The target was an Rrf2 family transcriptional regulator from Paenibacillus.

Target sequence: MTTPGNQHPSTPKRLGYALQTLILLSRHQDGVCPSCNMAESIESQAALLRRILARLASHGLVEAKEGRDGGYRLAKPPEAITIADVYVAMQVEEPLTRGLIDSTSSGMFGQEMQAVFAGLTEDLERRLLDGLRRQTVADLIRSLECHTRAAR

Starting binder sequence: SARRRRRRRRRIAGQQFNVFVGLMDLADRYEDALERHPGDADALERDYERQRQRLEDRWDRLDAAYFAAA

Predicted complex (target, then binder):
């Protein structure tokens, strides 16, 4: 069931939680994860996780399996999931854009400045998304493996 | 056997996932508690840090076991 009244913007922290969730789920790509059969163990702790998984599922990045062997798995291979896909799914609000808009008043000058700021931030957000499209969840997994080897 | 090693690694990875969920939930509850009781911030932070450390110690043990099973 949808919660259309949820007005809280997603924070950048939720992007990080979503990316880590996808990486950890990728460790179970070749089968059912018994510990990831999560209905019992997560229900008591994890409202935030359930919201993250619902957003990822609604954007086709994970899929839920029904039944007592149910749980979550990636809907696509990690090399097919860009960081931009996750960013969009989590509806991360750009903090710079919000700060610029929130600084303006409701008068004529403030309204004119909102239009100027919208133009300024539009190009910056496009550049951000272009950059995030260049990396995938598979790239993050490789980076994690590289750092793990260096640490021993 | 290779099948037994894969099964063991999947079990450990599931346990690590549960620890990650616990860390996320702990952080979320800590932030809520700070909003509701700002006058208790020092005590809340100490309690948060203690619980976080226990979960991170568990994560480190599971991580070591995961790579030992590889």
């Amino acid at each position: 069931m949808t919660t259309p009244g949820n007005q809280h913007p997603s924070t950048p922290k939720r992007l990080g939680y979503a990316l880590q969730t996808l990486i950890l789920l990728s460790r179970h790509q070749d089968g059912v994860c018994p510990s990831c059969n999560m209905a019992e163990s997560i229900e008591s702790q994890a409202a935030l996780l359930r919201r993250i998984l619902a957003r990822l599922a609604s954007h086709g990045l994970v899929e839920a399996k029904e039944g007592r062997d149910g749980g979550y798995r990636l809907a696509k291979p990690p090399e097919a999931i860009t960081i931009a896909d996750v960013y969009v799914a989590m509806q991360v609000e750009e903090p710079l854009t919000r700060g610029l808009i929130d600084s303006t008043s409701s008068g004529m000058f403030g309204q004119e400045m909102q239009a100027v700021f919208a133009g300024l931030t539009e190009d910056l957000e496009r550049r951000l998304l272009d950059g995030l499209r260049r990396q995938t969840v598979a790239d993050l997994i490789r980076s994690l493996e590289c750092h793990t080897r260096a640490a021993r | 056997s290779a099948r037994r090693r894969r099964r063991r690694r999947r079990r450990i990875a599931g346990q690590q996932f549960n620890v990650f969920v616990g860390l996320m939930d702990l952080a979320d509850r800590y932030e809520d508690a700070l909003e509701r009781h700002p006058g208790d911030a020092d005590a809340l932070e100490r309690d948060y840090e203690r619980q976080r450390q226990r979960l991170e110690d568990r994560w480190d043990r599971l991580d070591a076991a995961y790579f030992a099973a590889a």

All structures and effects of sequence changes described here were inferred by computational prediction rather than measured.

## Mutant 1: R10N, F20V, D28N

The replacements R10N, F20V and D28N together decreased predicted affinity. In the starting design, the first incumbent, binder Arg10 lay against target His28 and formed a salt bridge with Asp30. Binder Phe20 covered target Tyr17, Gln20 and Leu24, while binder Asp28 rested on target Leu48. The mutant could not be placed reliably on the target. Losing either a charge pair or an aromatic ring could have been costly, but the effects were not separable.

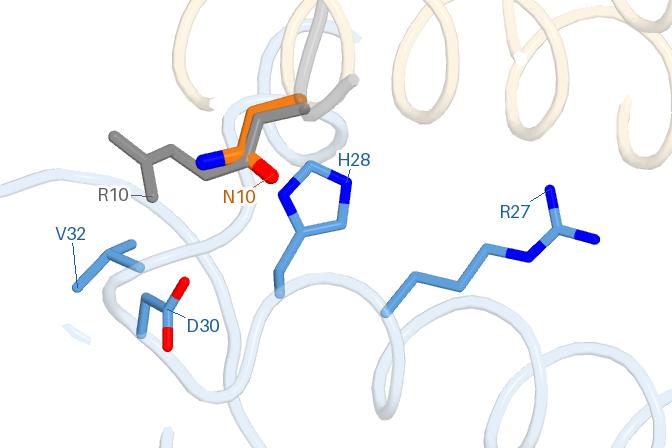
R10N near target Arg27, His28, Asp30 and Val32, with the old side chain in gray, the new one in orange and target residues in blue. Here and below, any dashes link polar atoms that lie close in one sampled model; only those that persist from model to model count as bonds in the text.

## Mutant 2: R10T, F17Y

Combining R10T with F17Y was predicted to diminish binding, and the modelled complex was uncertain. Threonine lacked the reach and charge of binder Arg10. Binder Phe17 had occupied a largely nonpolar patch formed by target Thr21, Leu24, Met38 and Leu49, where tyrosine's hydroxyl might have lacked a hydrogen-bond partner. Either replacement could have been responsible.

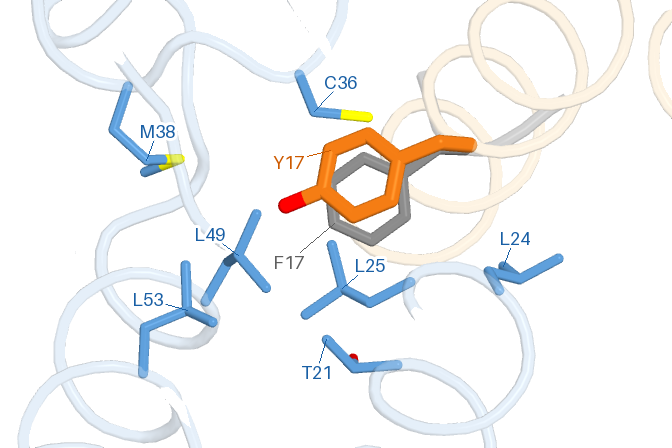
F17Y among target Thr21, Leu24, Leu25, Met38 and Leu49.

## Mutant 3: F67V

With F67V, predicted affinity was essentially unchanged. Near the end of the binder's second helix, Phe67 had touched target Thr148, whereas valine met target Arg152. A large ring appeared dispensable here. The starting design remained the incumbent.

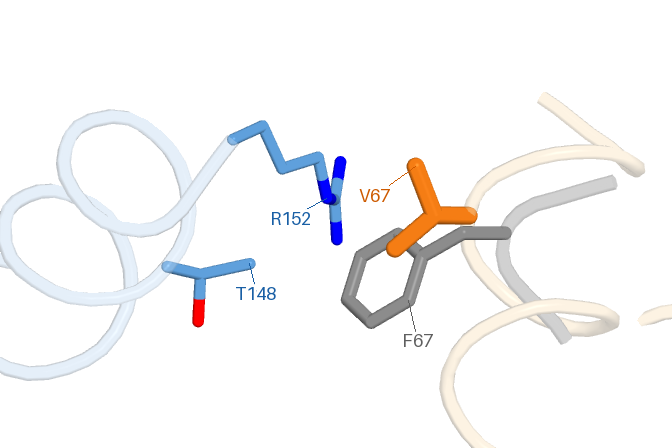
F67V beside target Thr148 and Arg152.

## Mutant 4: Q16H

Predicted affinity decreased with Q16H. Binder Gln16, in the first helix, had made a hydrogen bond to target Arg27, and the mutant had no dependable modelled placement. Histidine can also accept hydrogen bonds, but its rigid ring may have been unable to reproduce the geometry of glutamine's flexible amide.

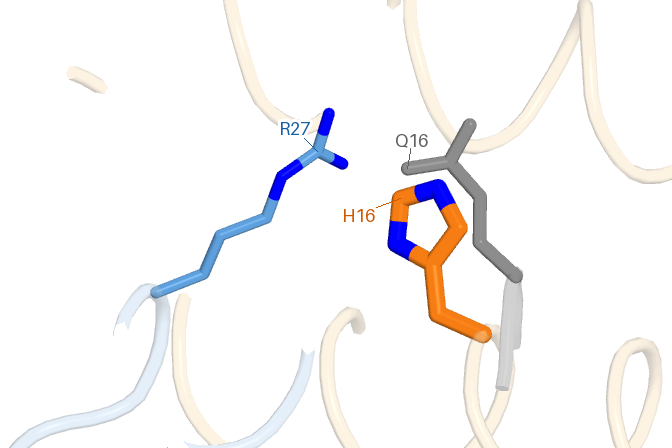
Q16H beside target Arg27.

## Mutant 5: A13Y, F17L

The pair A13Y and F17L was predicted to diminish binding. Binder Ala13 had sat close against target Arg27 and His28, where a tyrosine might have been crowded. Leucine kept binder position 17 hydrophobic but offered less surface to the patch around target Leu24 and Met38. With no trustworthy arrangement of the complex, both explanations remained conjectures.

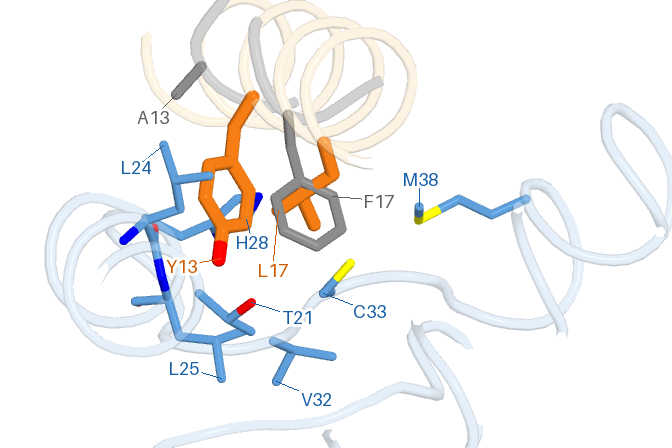
F17L and A13Y near target Thr21, Leu24, His28 and Met38.

## Mutant 6: E31Y

The single replacement E31Y decreased predicted affinity. Binder Glu31 had formed a salt bridge with target Lys13, which neutral tyrosine could not preserve. The mutant's position on the target was uncertain, but the result suggested that this lysine favored an acidic partner.

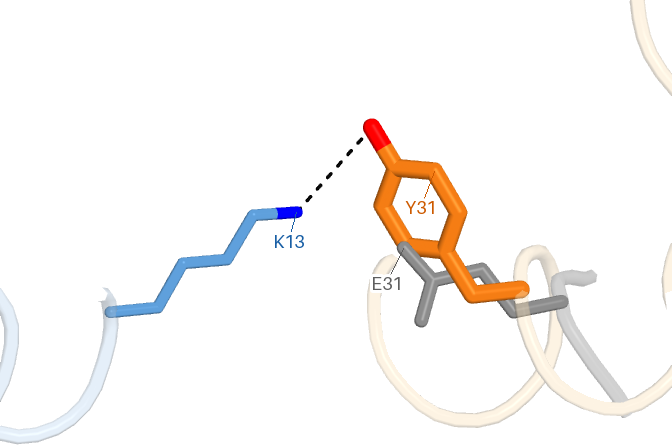
E31Y beside target Lys13.

## Mutant 7: D63N, F67E

Together, D63N and F67E made little difference to predicted affinity. Binder Asp63 had no consistent target partner, and asparagine only grazed target Arg27. Glutamate at binder position 67 gave up the contact with target Thr148, again suggesting that this contact contributed little. The incumbent stayed.

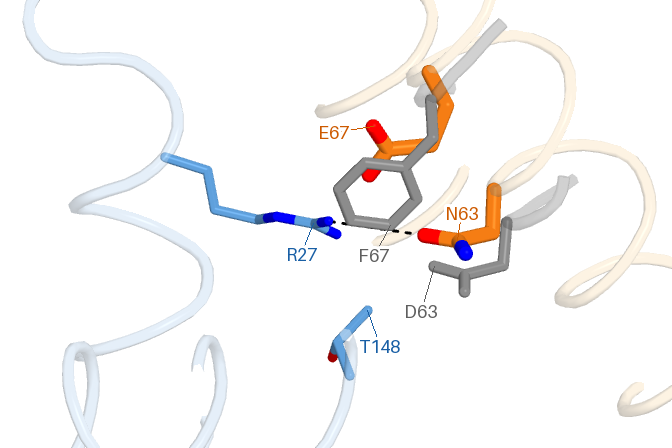
F67E and D63N near target Arg27 and Thr148.

## Mutant 8: N18D

N18D was predicted to boost binding. Binder Asn18, in the first helix, had only brushed target Ser35 and Met38. Aspartate settled against Ser35 and formed hydrogen bonds to both its side chain and its backbone. A carboxylate is a strong acceptor for hydroxyl and backbone NH groups, which probably explained the gain without any added bulk. This mutant became the incumbent.

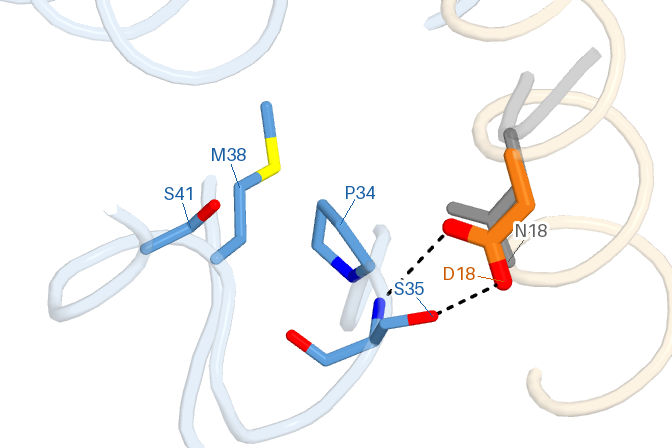
N18D near target Pro34, Ser35, Met38 and Ser41.

## Mutant 9: D63F

Predicted affinity decreased sharply with D63F. In the new incumbent, binder Asp63 formed a salt bridge with target Arg27, while the mutant yielded no credible complex. Since neutral asparagine had been tolerated earlier, lost charge was probably not the whole explanation. A bulky hydrophobic ring may have fitted poorly into this polar site.

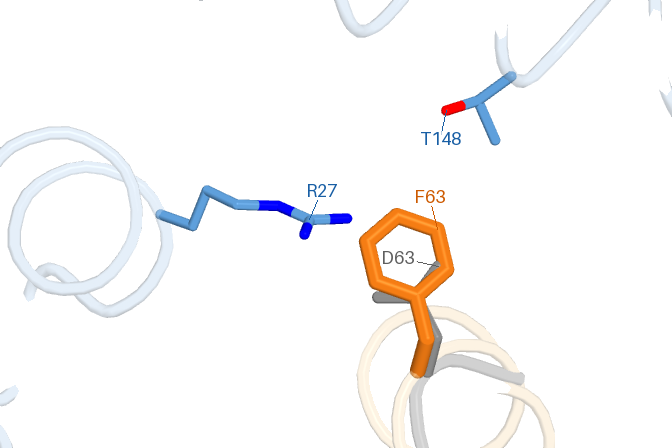
D63F near target Arg27 and Thr148, with the mutant laid onto the incumbent's pose.

## Mutant 10: M24V, D63E

M24V and D63E jointly increased predicted affinity. Binder Met24 had reached target Tyr17, Gln45 and Leu48, but valine retained only Tyr17. Glutamate at binder position 63 preserved the salt bridge to target Arg27.

The binder also shifted, and its Gln16 regained the hydrogen bond to target Arg27. Binder Arg10 and Val21 lost contact with target Asp30 and Gln45, respectively, and binder Tyr66 lost a hydrogen bond to the backbone of target Arg27. The new seating may have mattered more than any one contact. Neither replacement could be credited alone, and both were carried forward.

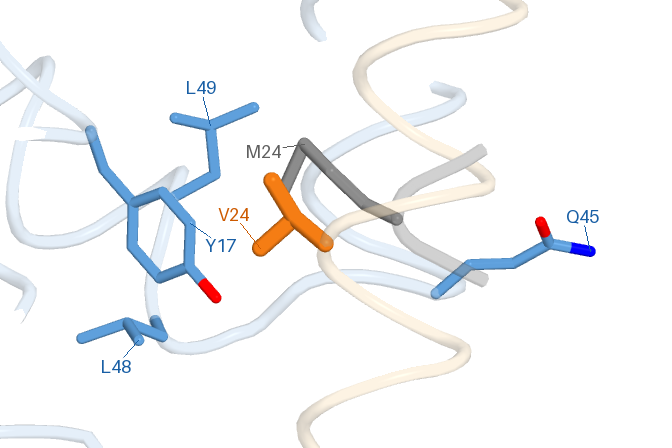
M24V near target Tyr17, Gln45, Leu48 and Leu49.

## Mutant 11: A13E, E31M

A large decrease in predicted affinity followed A13E and E31M. Glutamate at binder position 13 kept alanine's contact with target His28 but lost Arg27, despite their opposite charges. Binder Glu31 had touched target Pro9 and paired with Lys13, whereas methionine merely skimmed the lysine. Binder Phe20 and Tyr66 also lost contact with target Tyr17 and Arg27, respectively. The broken salt bridge echoed E31Y, although A13E could have shared the blame.

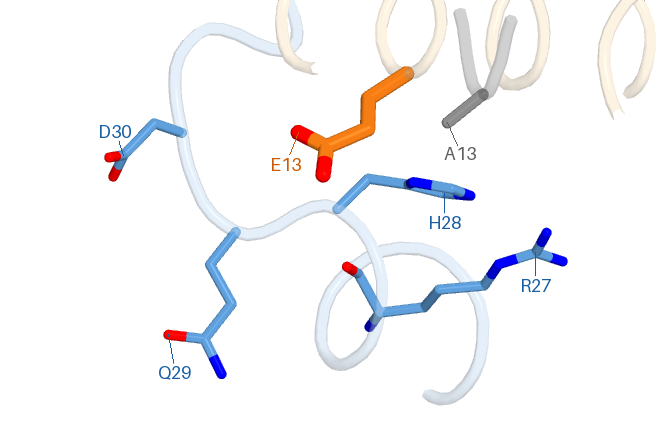
A13E near target Arg27, His28, Gln29 and Asp30.

## Mutant 12: V21A

Trimming the binder with V21A increased predicted affinity. Valine had pressed against target Leu49, while alanine made only light contact with Leu49 and Met38. However, binder Phe17 now reached target Leu49, and binder Val24 reached target Leu48. The smaller side chain seemed to let its neighbors fit more closely, and alanine's strong helix preference may also have helped. This mutant became the incumbent.

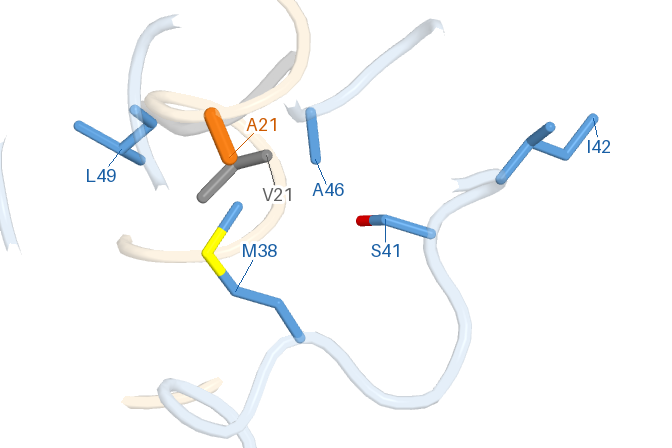
V21A near target Met38, Ile42, Ala46 and Leu49.

## Mutant 13: R8E, A27F, F67V

The combination of R8E, A27F and F67V was predicted to diminish binding. Binder position 8 had no lasting target contact with either side chain. At binder position 27, phenylalanine traded alanine's faint contact with target Tyr17 for one with Lys13. Valine at binder position 67 lost a marginal contact with target Arg27. These small differences did not clearly explain the decrease.

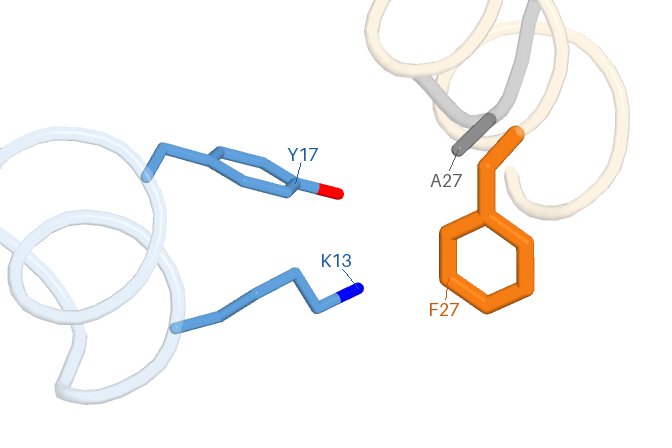
A27F beside target Lys13 and Tyr17.

## Mutant 14: L23I, W59F, F67V

Predicted affinity increased with L23I, W59F and F67V. Binder position 23 stayed out of the interface, and phenylalanine at position 59 maintained tryptophan's contact with target Leu24. Binder Val67 met target Thr148, where Phe67 had only grazed Arg27. Elsewhere, binder Phe20 lost contact with target Leu49.

The contacts offered no clear cause. F67V alone had been neutral in the starting design, and altered packing between the binder's helices was one possibility. All three replacements entered the incumbent.

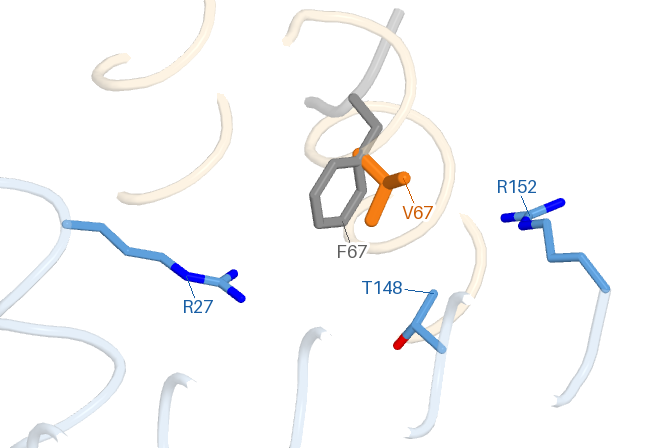
F67V near target Arg27, Thr148 and Arg152.

## Mutant 15: A27F

On its own, A27F left predicted affinity about the same. The ring spread across target Ser10, Lys13 and Tyr17, where alanine had scarcely reached Tyr17. Meanwhile, binder Glu31 lost its salt bridge to target Lys13, so the added packing may have been offset by the lost charge pair. The incumbent kept Ala27.

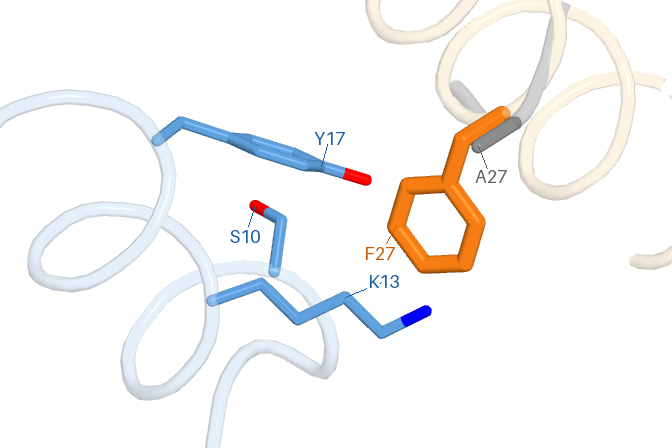
A27F near target Ser10, Lys13 and Tyr17.

## Mutant 16: E63N

E63N had no appreciable effect on predicted affinity. The salt bridge from binder Glu63 to target Arg27 became a hydrogen bond from asparagine. A neutral acceptor apparently served about as well as an acid, consistent with the earlier tolerance of D63N. The incumbent retained Glu63.

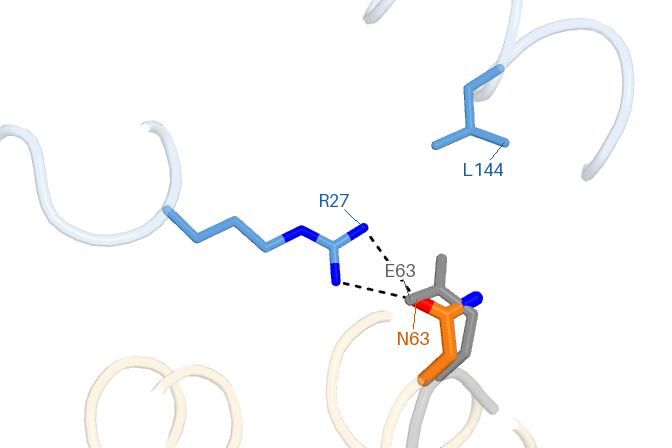
E63N near target Arg27 and Leu144.

## Mutant 17: F59N, E63R

F59N together with E63R decreased predicted affinity. Asparagine at binder position 59 lost the hydrophobic contact with target Leu24. Arginine at binder position 63 gave up the salt bridge to target Arg27, which it would tend to repel, and only brushed Thr148. Either replacement could have caused the decrease, and neither was kept.

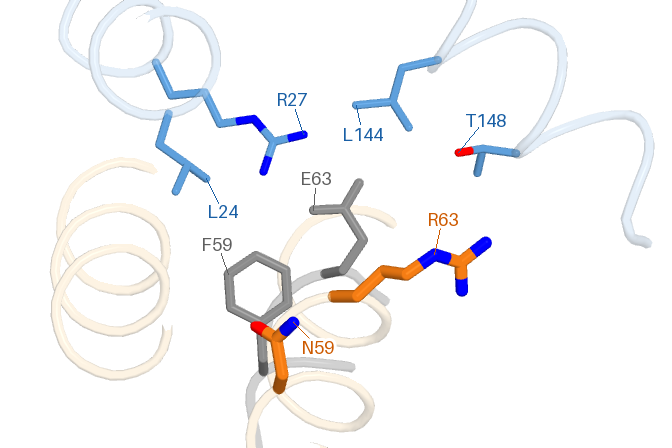
E63R and F59N near target Leu24, Arg27, Leu144 and Thr148.

## The resulting design

Mutant 14 was the best design overall, carrying N18D, V21A, L23I, M24V, W59F, D63E and F67V. Its interface was modelled with confidence, and its predicted affinity was far higher than that of the starting design.

Final binder sequence: SARRRRRRRRRIAGQQFDVFAGIVDLADRYEDALERHPGDADALERDYERQRQRLEDRFDRLEAAYVAAA

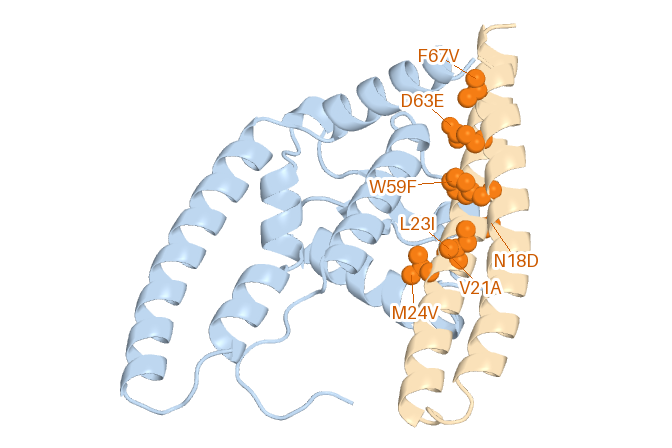
The final complex, with the target in pale blue, the binder in pale orange and side chains that differ from the start as orange spheres.

## What the predictions favored

The predictions favored a hydrophobic center supplied mainly by the binder's first helix. Binder Phe17 nestled among target Thr21, Leu24, Leu25, Cys36, Met38, Ile42 and Leu49, while binder Phe20 covered target Tyr17, Gln20 and Leu24. Binder Phe59 reached target Leu24 from the second helix. Mutants that removed or hydroxylated these rings fared worse, though always alongside other replacements. Nearby, modest side chains suited the binder: alanine at 21, valine at 24 and, less certainly, alanine at 13.

Around this center, the favored binder had specific polar partners: Asp18 for target Ser35, Glu31 for target Lys13 and Gln16 for target Arg27. Binder position 63 also faced that arginine and accepted an acid or asparagine. Binder Arg10 stayed against target His28, although its contribution was never isolated. Binder position 67 was permissive, and extra bulk at 27 brought no net benefit.

The clearest choices to avoid in the binder were histidine at 16, tyrosine at 31 and phenylalanine at 63. Combined replacements also cautioned against methionine at 31, arginine at 63 and larger side chains at 13.